Q: How can a small helical binder grip a surface made largely of prolines, small hydrophobic side chains and exposed backbone? The site belongs to a Chloroflexota carboxypeptidase regulatory-like domain-containing protein.

Target: MPLLDTAVVPTSTAVATPERGVDAVIGRDRMVAVRLGARIEVEGTGWTIRFAQVVEDSRCPVDAQCIWAGQVIVRLLGEHSDGRVAALTLTLRAGDRGAGLLGDLPLEAVSIEPLRHAGTPPPTEYTLNLRVGTPAPALSISGVRGRVTIGPMCPVMRLDQPCPDRPYAASLVVRNSAGRLVAPVESDAEGLFSLPLPEGQYVIGPASGSAARLPSAAPQEFRVEAGRWTTLDISFDSGIR

Starting binder: NSDDYDDYIEWLLEKLREILQFMRSNPDLSPDEKEAARRAIESLRQQIRAIGDPEAARRFERILAQQ

In silico complex, binder last:
């Protein structure tokens, strides 16, 4: 029976089936058998996970010889009680479990049923054996990142002599929507910066603060959403005319 | 001027505590998860240093030493 059954299916695992609402509620660090289309709620995390799709099933049938073992690619969708949504694609290959983060929630695709058999059509019903870990909030940090440039670098542009803007190492400050200073940030020699920030509304601009001083840049408003990074391009005026 | 960043400093220190608590609660982290945690801690350290508040930097290192 081992080669033809669900030998990797945990006997103590809740089985989730497709239904309206939540199909199962499980604790963290647990194994769960999730049918295609089913949803589970992970107790204490705010996440609900749906086994949304089998993107690919190229596994070698258990009763055939193949040049390669093949793989299964699955798609999981997450909705958080705070309104966040996330997607995760996991690949299972022979000898390899697919693992990743759905938002801040570690997931591991341990196995999938049924096995493939030669001479039969691909399955239309699947059961994914999924390990649900403990949330990793540190890996779901929000913030802002981007690139700073400066230009024009020449007073006259000529078609045969390009003079592109350059990366710019700038000193910047971030303020909240009330105008209070939040954090300083520096771009590097390649003009790149990143700054962890809590969810909120912000303005970024030059640390100097004076629009009359060159090089200068206009302040830019931006929003940071939980678990996401906002990307900005910041352009300084060199003052070259 | 130094107290203008107090709320951000507290947020950074709280994120450090969250990472360390996650690591304590998950002693069998994969190599990739350990590397991600290390990168997150180093990123927070760099932000604390960029503020230029020696007391904030000392608090950061004290929290690390207590793990």

A: It has to fit shallow nonpolar patches while satisfying nearby polar groups. However plausible, the structures and binding effects here are all computed, not measured. Each step is compared with the parent, the best design so far. Mutations are always in the binder.

Q: The first step combines p.Tyr5Leu, p.Asp7Tyr, p.Trp11Phe and p.Phe22Met. On the target, Tyr5 covers Val182 to Pro184, Asp7 pairs with Arg180, Trp11 covers Pro196 to Pro198, and Phe22 touches Ala136. What happens?

A: A large predicted loss, with no reliable pose. Removing a salt bridge while shrinking several aromatics may be too much at once.

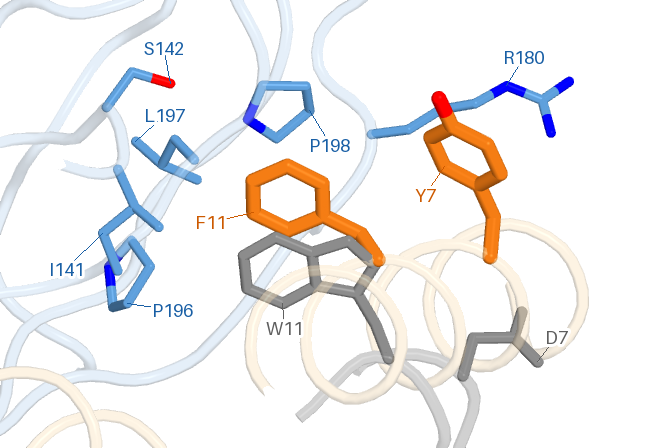
Binder p.Trp11Phe and p.Asp7Tyr near target Pro196 and Arg180, with old side chains gray, new ones orange and target residues blue. Dashes in these pictures mark polar contacts in a single prediction; only those that persist from model to model count as bonds in the text.

Q: What about p.Phe22Leu with p.Asn26Gln? Phe22 touches target Ala136; Asn26 has no stable partner.

A: Predicted binding is essentially unchanged. The binder shifts, Leu22 meeting target Leu101, Pro106, Pro135 and Leu139, and Gln26 reaching Pro106. Another hydrophobe apparently serves at 22.

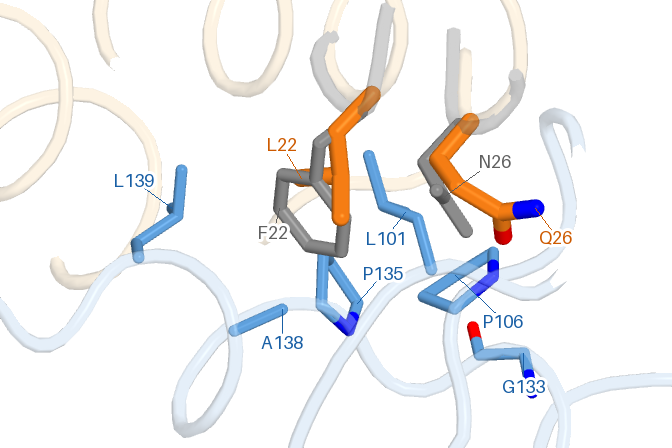
Binder p.Phe22Leu and p.Asn26Gln near target Pro106 and Leu139, with the old binder overlaid on the new pose.

Q: And p.Asp4Glu with p.Ile19Met, where the originals touch target Leu181 and Ala138 respectively?

A: They make little difference in silico. Both contacts persist and Met19 also reaches target Ile141, so these conservative swaps seem tolerated.

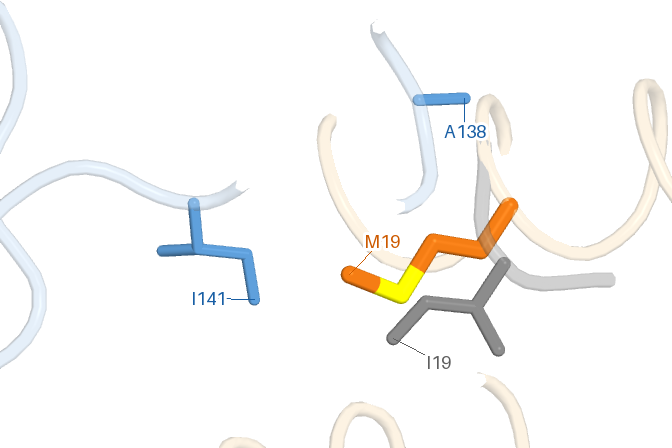
Binder p.Ile19Met beside target Ala138 and Ile141.

Q: How does p.Trp11Phe fare with p.Phe22Gln, altering the rings on target Pro196 to Pro198 and on Ala136?

A: The pair underperforms in silico. The pose moves; Phe11 keeps the same partners, while Gln22 lies against target Pro137. Either the smaller ring or the polar amide could weaken nonpolar packing.

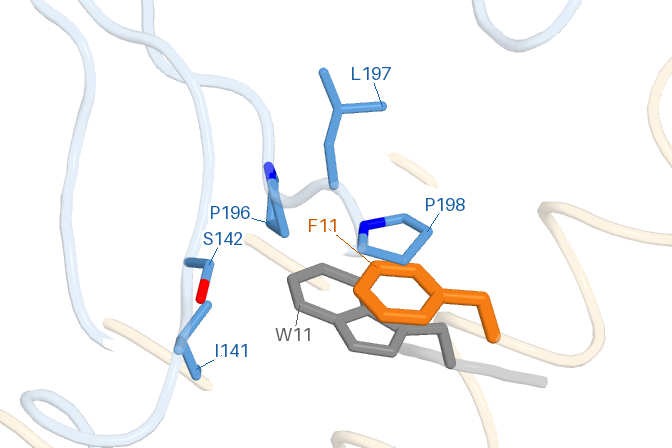
Binder p.Trp11Phe beside target Pro196, Leu197 and Pro198.

Q: Next come p.Tyr5His and p.Phe22Pro, replacing the rings on target Val182 to Pro184 and on Ala136.

A: Predicted binding is reduced. In a shifted pose, His5 touches target Leu181 and hydrogen-bonds to Val182's backbone, but binder Ile51 leaves Pro184. Pro22 makes no lasting contact and may distort its helix.

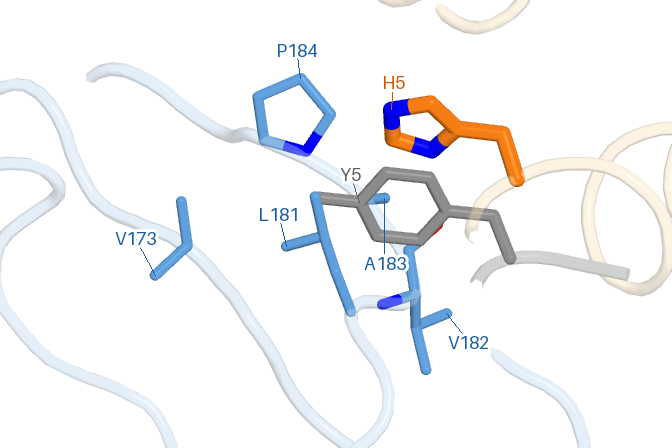
Binder p.Tyr5His beside target Leu181 to Pro184.

Q: Suppose p.Tyr5His accompanies p.Phe22Met, starting from those same contacts?

A: This is predicted to destabilize the complex too. Met22 retains target Ala136, and binder Asp4 gains a salt bridge to Arg180. His5 behaves as before and Ile51 again leaves Pro184, suggesting that uncovering this proline is costly.

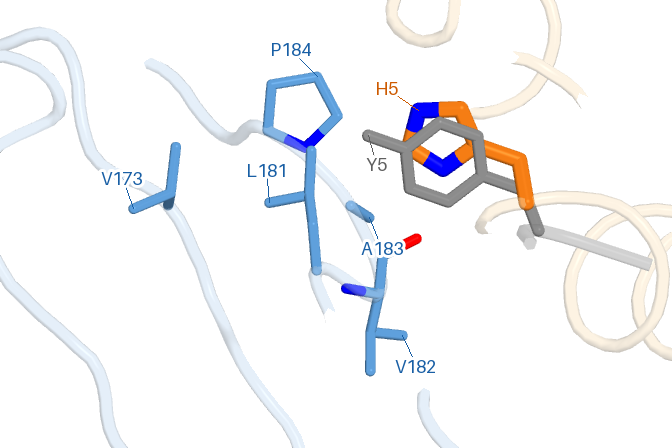
Binder p.Tyr5His near target Val182 and Pro184.

Q: What of p.Glu18Lys with p.Gln47Ile? Glu18 grazes target Pro137, and Gln47 rests on Pro196.

A: The result is a predicted loss. Lys18 brushes target Ala138, and Ile47 contacts Leu195 and Pro196. These contacts don't explain the decline.

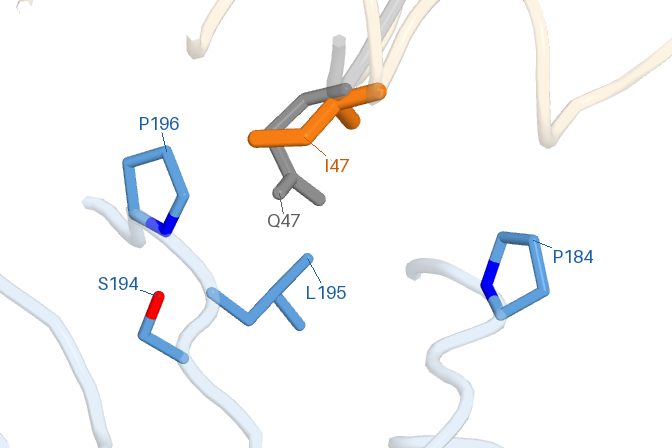
Binder p.Gln47Ile beside target Leu195 and Pro196.

Q: Then p.Ser25Glu and p.Gln46Leu, at positions without consistent target contact?

A: The variant outperforms in silico and becomes the parent. Neither new residue engages the target steadily. Both favor helices, so they might support the binder's own fold.

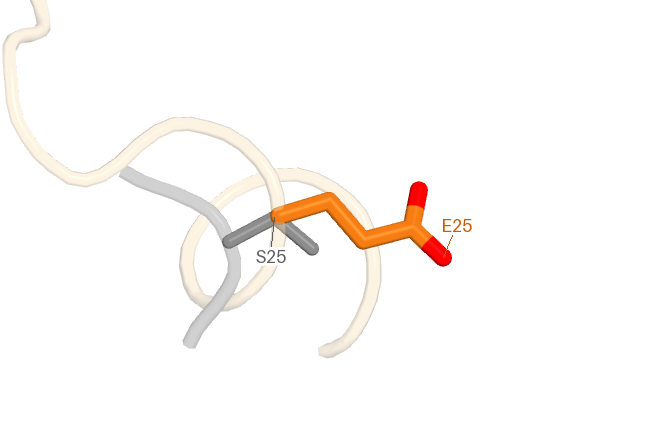
Binder p.Ser25Glu, with no target residue near enough to draw.

Q: Now p.Tyr8Val with p.Glu33Leu. Tyr8 lies against target Val182, Ala183 and Leu195 and hydrogen-bonds to Pro196's backbone; Glu33 touches Pro106.

A: Predicted binding is sharply reduced. Val8 keeps only target Val182, while Leu33 moves to Gly100 and Leu101. Valine lacks both the reach and a side-chain hydrogen-bond donor, which probably matters.

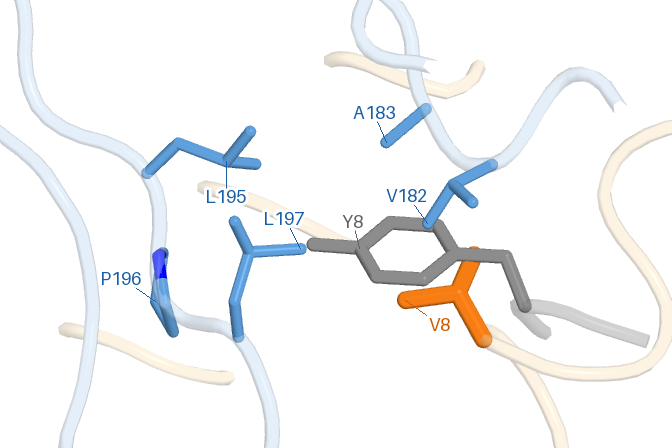
Binder p.Tyr8Val beside target Val182 and Pro196.

Q: And p.Tyr8His with p.Ser43Ile? Tyr8 has those same partners, and Ser43 skims target Pro196.

A: This is a predicted gain, and both mutations carry forward. His8 preserves the hydrogen bond and contacts target Val182, Ala183 and Leu197. Ile43 nestles against Ile141, Pro196 and Trp229, and binder Gln47 bonds to Pro184's backbone. A polar ring and added nonpolar packing may both contribute.

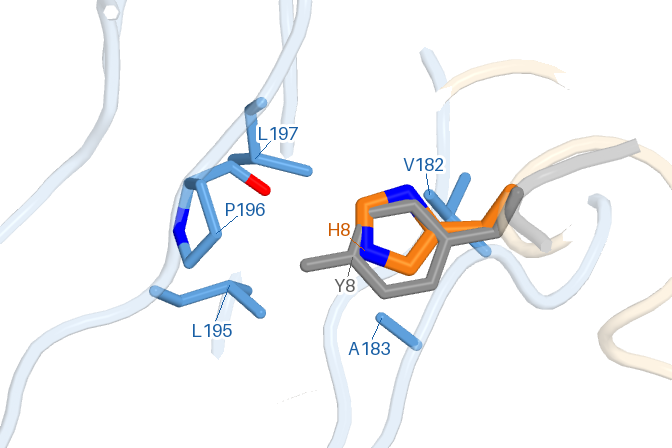
Binder p.Tyr8His beside target Val182, Pro196 and Leu197.

Q: What follows from p.Arg39Leu with p.Ile43Thr? Arg39 has no regular partner; Ile43 touches target Ile141, Pro196 and Trp229.

A: Predicted binding stays about level, and the parent stands. Leu39 remains unengaged. Thr43 gives up Ile141 but holds Pro196 and Trp229, so a smaller branched side chain may suffice.

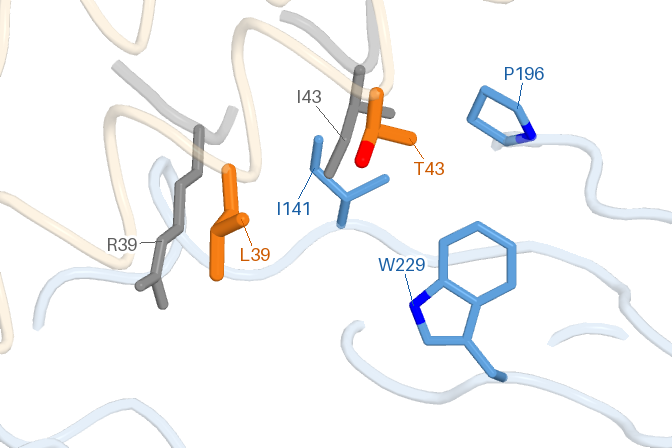
Binder p.Ile43Thr and p.Arg39Leu, shown with target Ile141, Pro196 and Trp229.

Q: How about p.Trp11Gln with p.Leu12Phe? Trp11 spans target Pro196 to Pro198, while Leu12 only brushes Pro196.

A: They are predicted to destabilize the complex severely, leaving no dependable pose. Aromatic faces suit proline rings, so losing tryptophan is a likely cause, though Phe12 could also crowd the site.

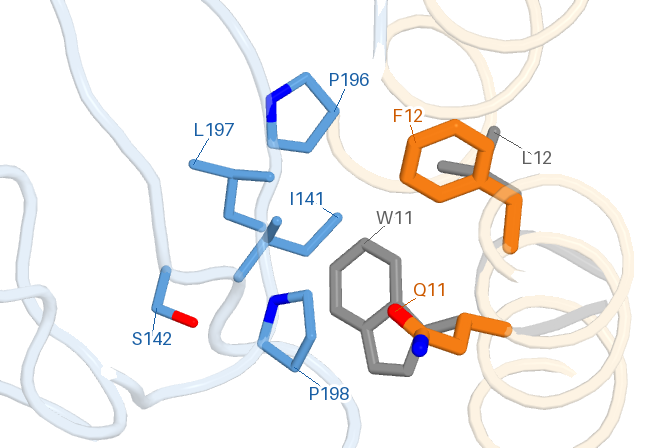
Binder p.Trp11Gln and p.Leu12Phe near target Pro196 to Pro198, overlaid on the parent's pose.

Q: Next are p.Ala40Ile and p.Ala50Ser. Ala40 sits against target Ile141, and Ala50 grazes Pro184.

A: No real change is predicted, so neither is kept. Ile40 spreads across target Leu139 to Ile141, but Ser50 disengages and binder Gln47 loses its hydrogen bond. The effects may cancel.

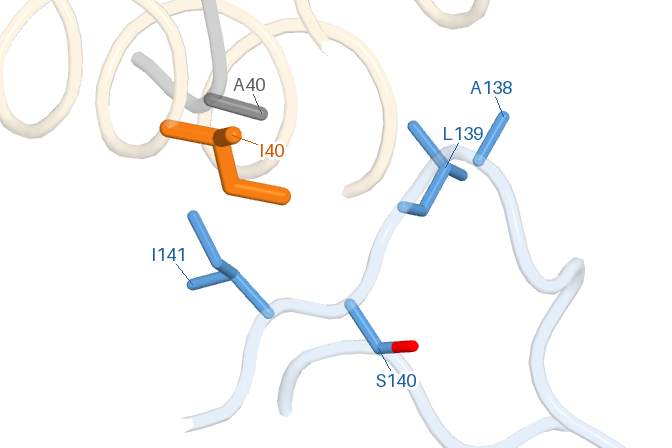
Binder p.Ala40Ile beside target Leu139, Ser140 and Ile141.

Q: And p.Ile19Glu with p.Ala40Gly? Ile19 lightly touches target Ala138 and Leu139; Ala40 meets Ile141.

A: The design underperforms badly in silico, and its placement is uncertain. Glutamate brings charge to a nonpolar patch, while glycine removes a methyl group and loosens helices; either could be responsible.

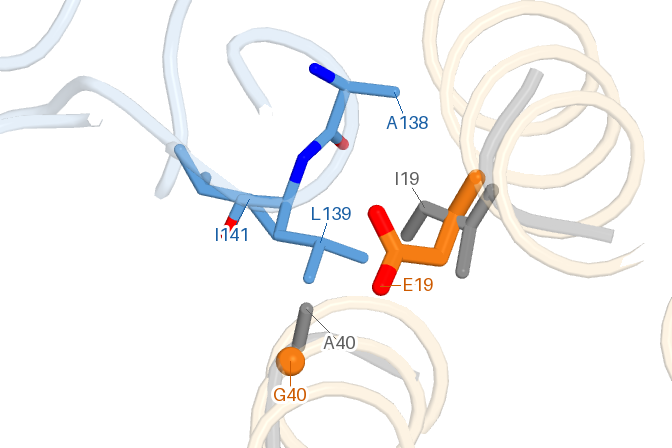
Binder p.Ile19Glu and p.Ala40Gly near target Ala138, Leu139 and Ile141, overlaid on the parent's pose.

Q: What about p.Asp32Tyr with p.Gln47Trp? Asp32 touches target Ala99; Gln47 lies on Leu195 and Pro196 and bonds to Pro184's backbone.

A: Predicted binding is reduced. Tyr32 covers target Ala99 to Leu101, bonding to Ala99's backbone, and Trp47 meets Pro196 and Trp229 but lacks the Pro184 bond. The added bulk may explain a shift that pulls binder Phe22 off Ala138 and Leu139.

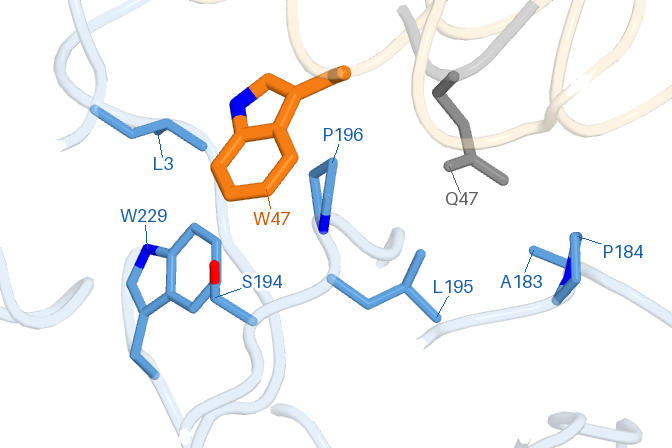
Binder p.Gln47Trp near target Pro184, Pro196 and Trp229.

Q: Consider p.Tyr5Met, p.Ala36Arg, p.Gln47Ser and p.Ala50Val together. Tyr5 covers target Leu181 to Pro184, Ala36 skims Leu101, Gln47 has the partners just described, and Ala50 grazes Pro184.

A: They are predicted to stabilize the complex and are all kept. Met5 holds target Leu181 and Val182, Arg36 leans on Leu139, Ser47 makes only light contact, and Val50 covers Pro184 to Glu186. Binder Ser2 bonds to Leu181's backbone, and Asp4 pairs with Arg180. Val50 may take over Tyr5's role at Pro184, though no mutation is isolated.

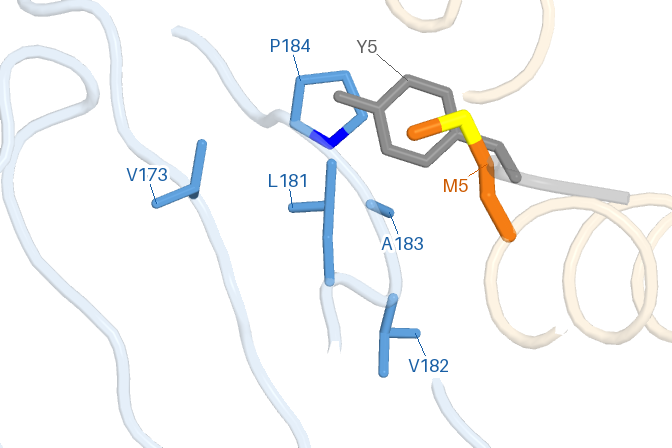
Binder p.Tyr5Met beside target Leu181 to Pro184.

Q: Which design is best overall?

A: That last one, with a confidently modelled interface and a large predicted gain over the start. It carries p.Tyr5Met, p.Tyr8His, p.Ser25Glu, p.Ala36Arg, p.Ser43Ile, p.Gln46Leu, p.Gln47Ser and p.Ala50Val.

Final binder: NSDDMDDHIEWLLEKLREILQFMRENPDLSPDEKERARRAIEILRLSIRVIGDPEAARRFERILAQQ

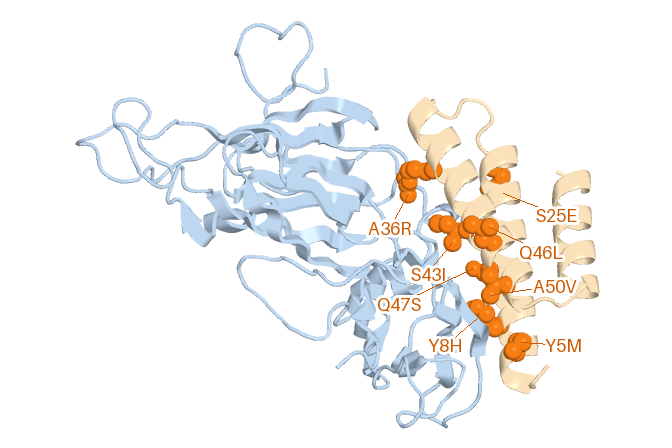
The final complex, with the target pale blue, the binder pale orange and mutated side chains as orange spheres.

Q: So what does this target want?

A: The predictions favor nonpolar cover around target Pro196, from binder Trp11, Leu12, Ile43 and Leu44, with a ring at binder position 8 that hydrogen-bonds to that proline's backbone. They also favor Val50 and Ile51 over target Pro184, Met5 against Leu181 and Val182, an acidic residue near Arg180, and hydrophobic side chains at binder positions 22 and 40 facing Ala136 to Ile141.

Because mutations come in groups, the cautions are tentative: avoid histidine at binder position 5, valine at 8, replacing Trp11, charge at 19, glutamine or proline at 22, glycine at 40 and bulky hydrophobes at 47.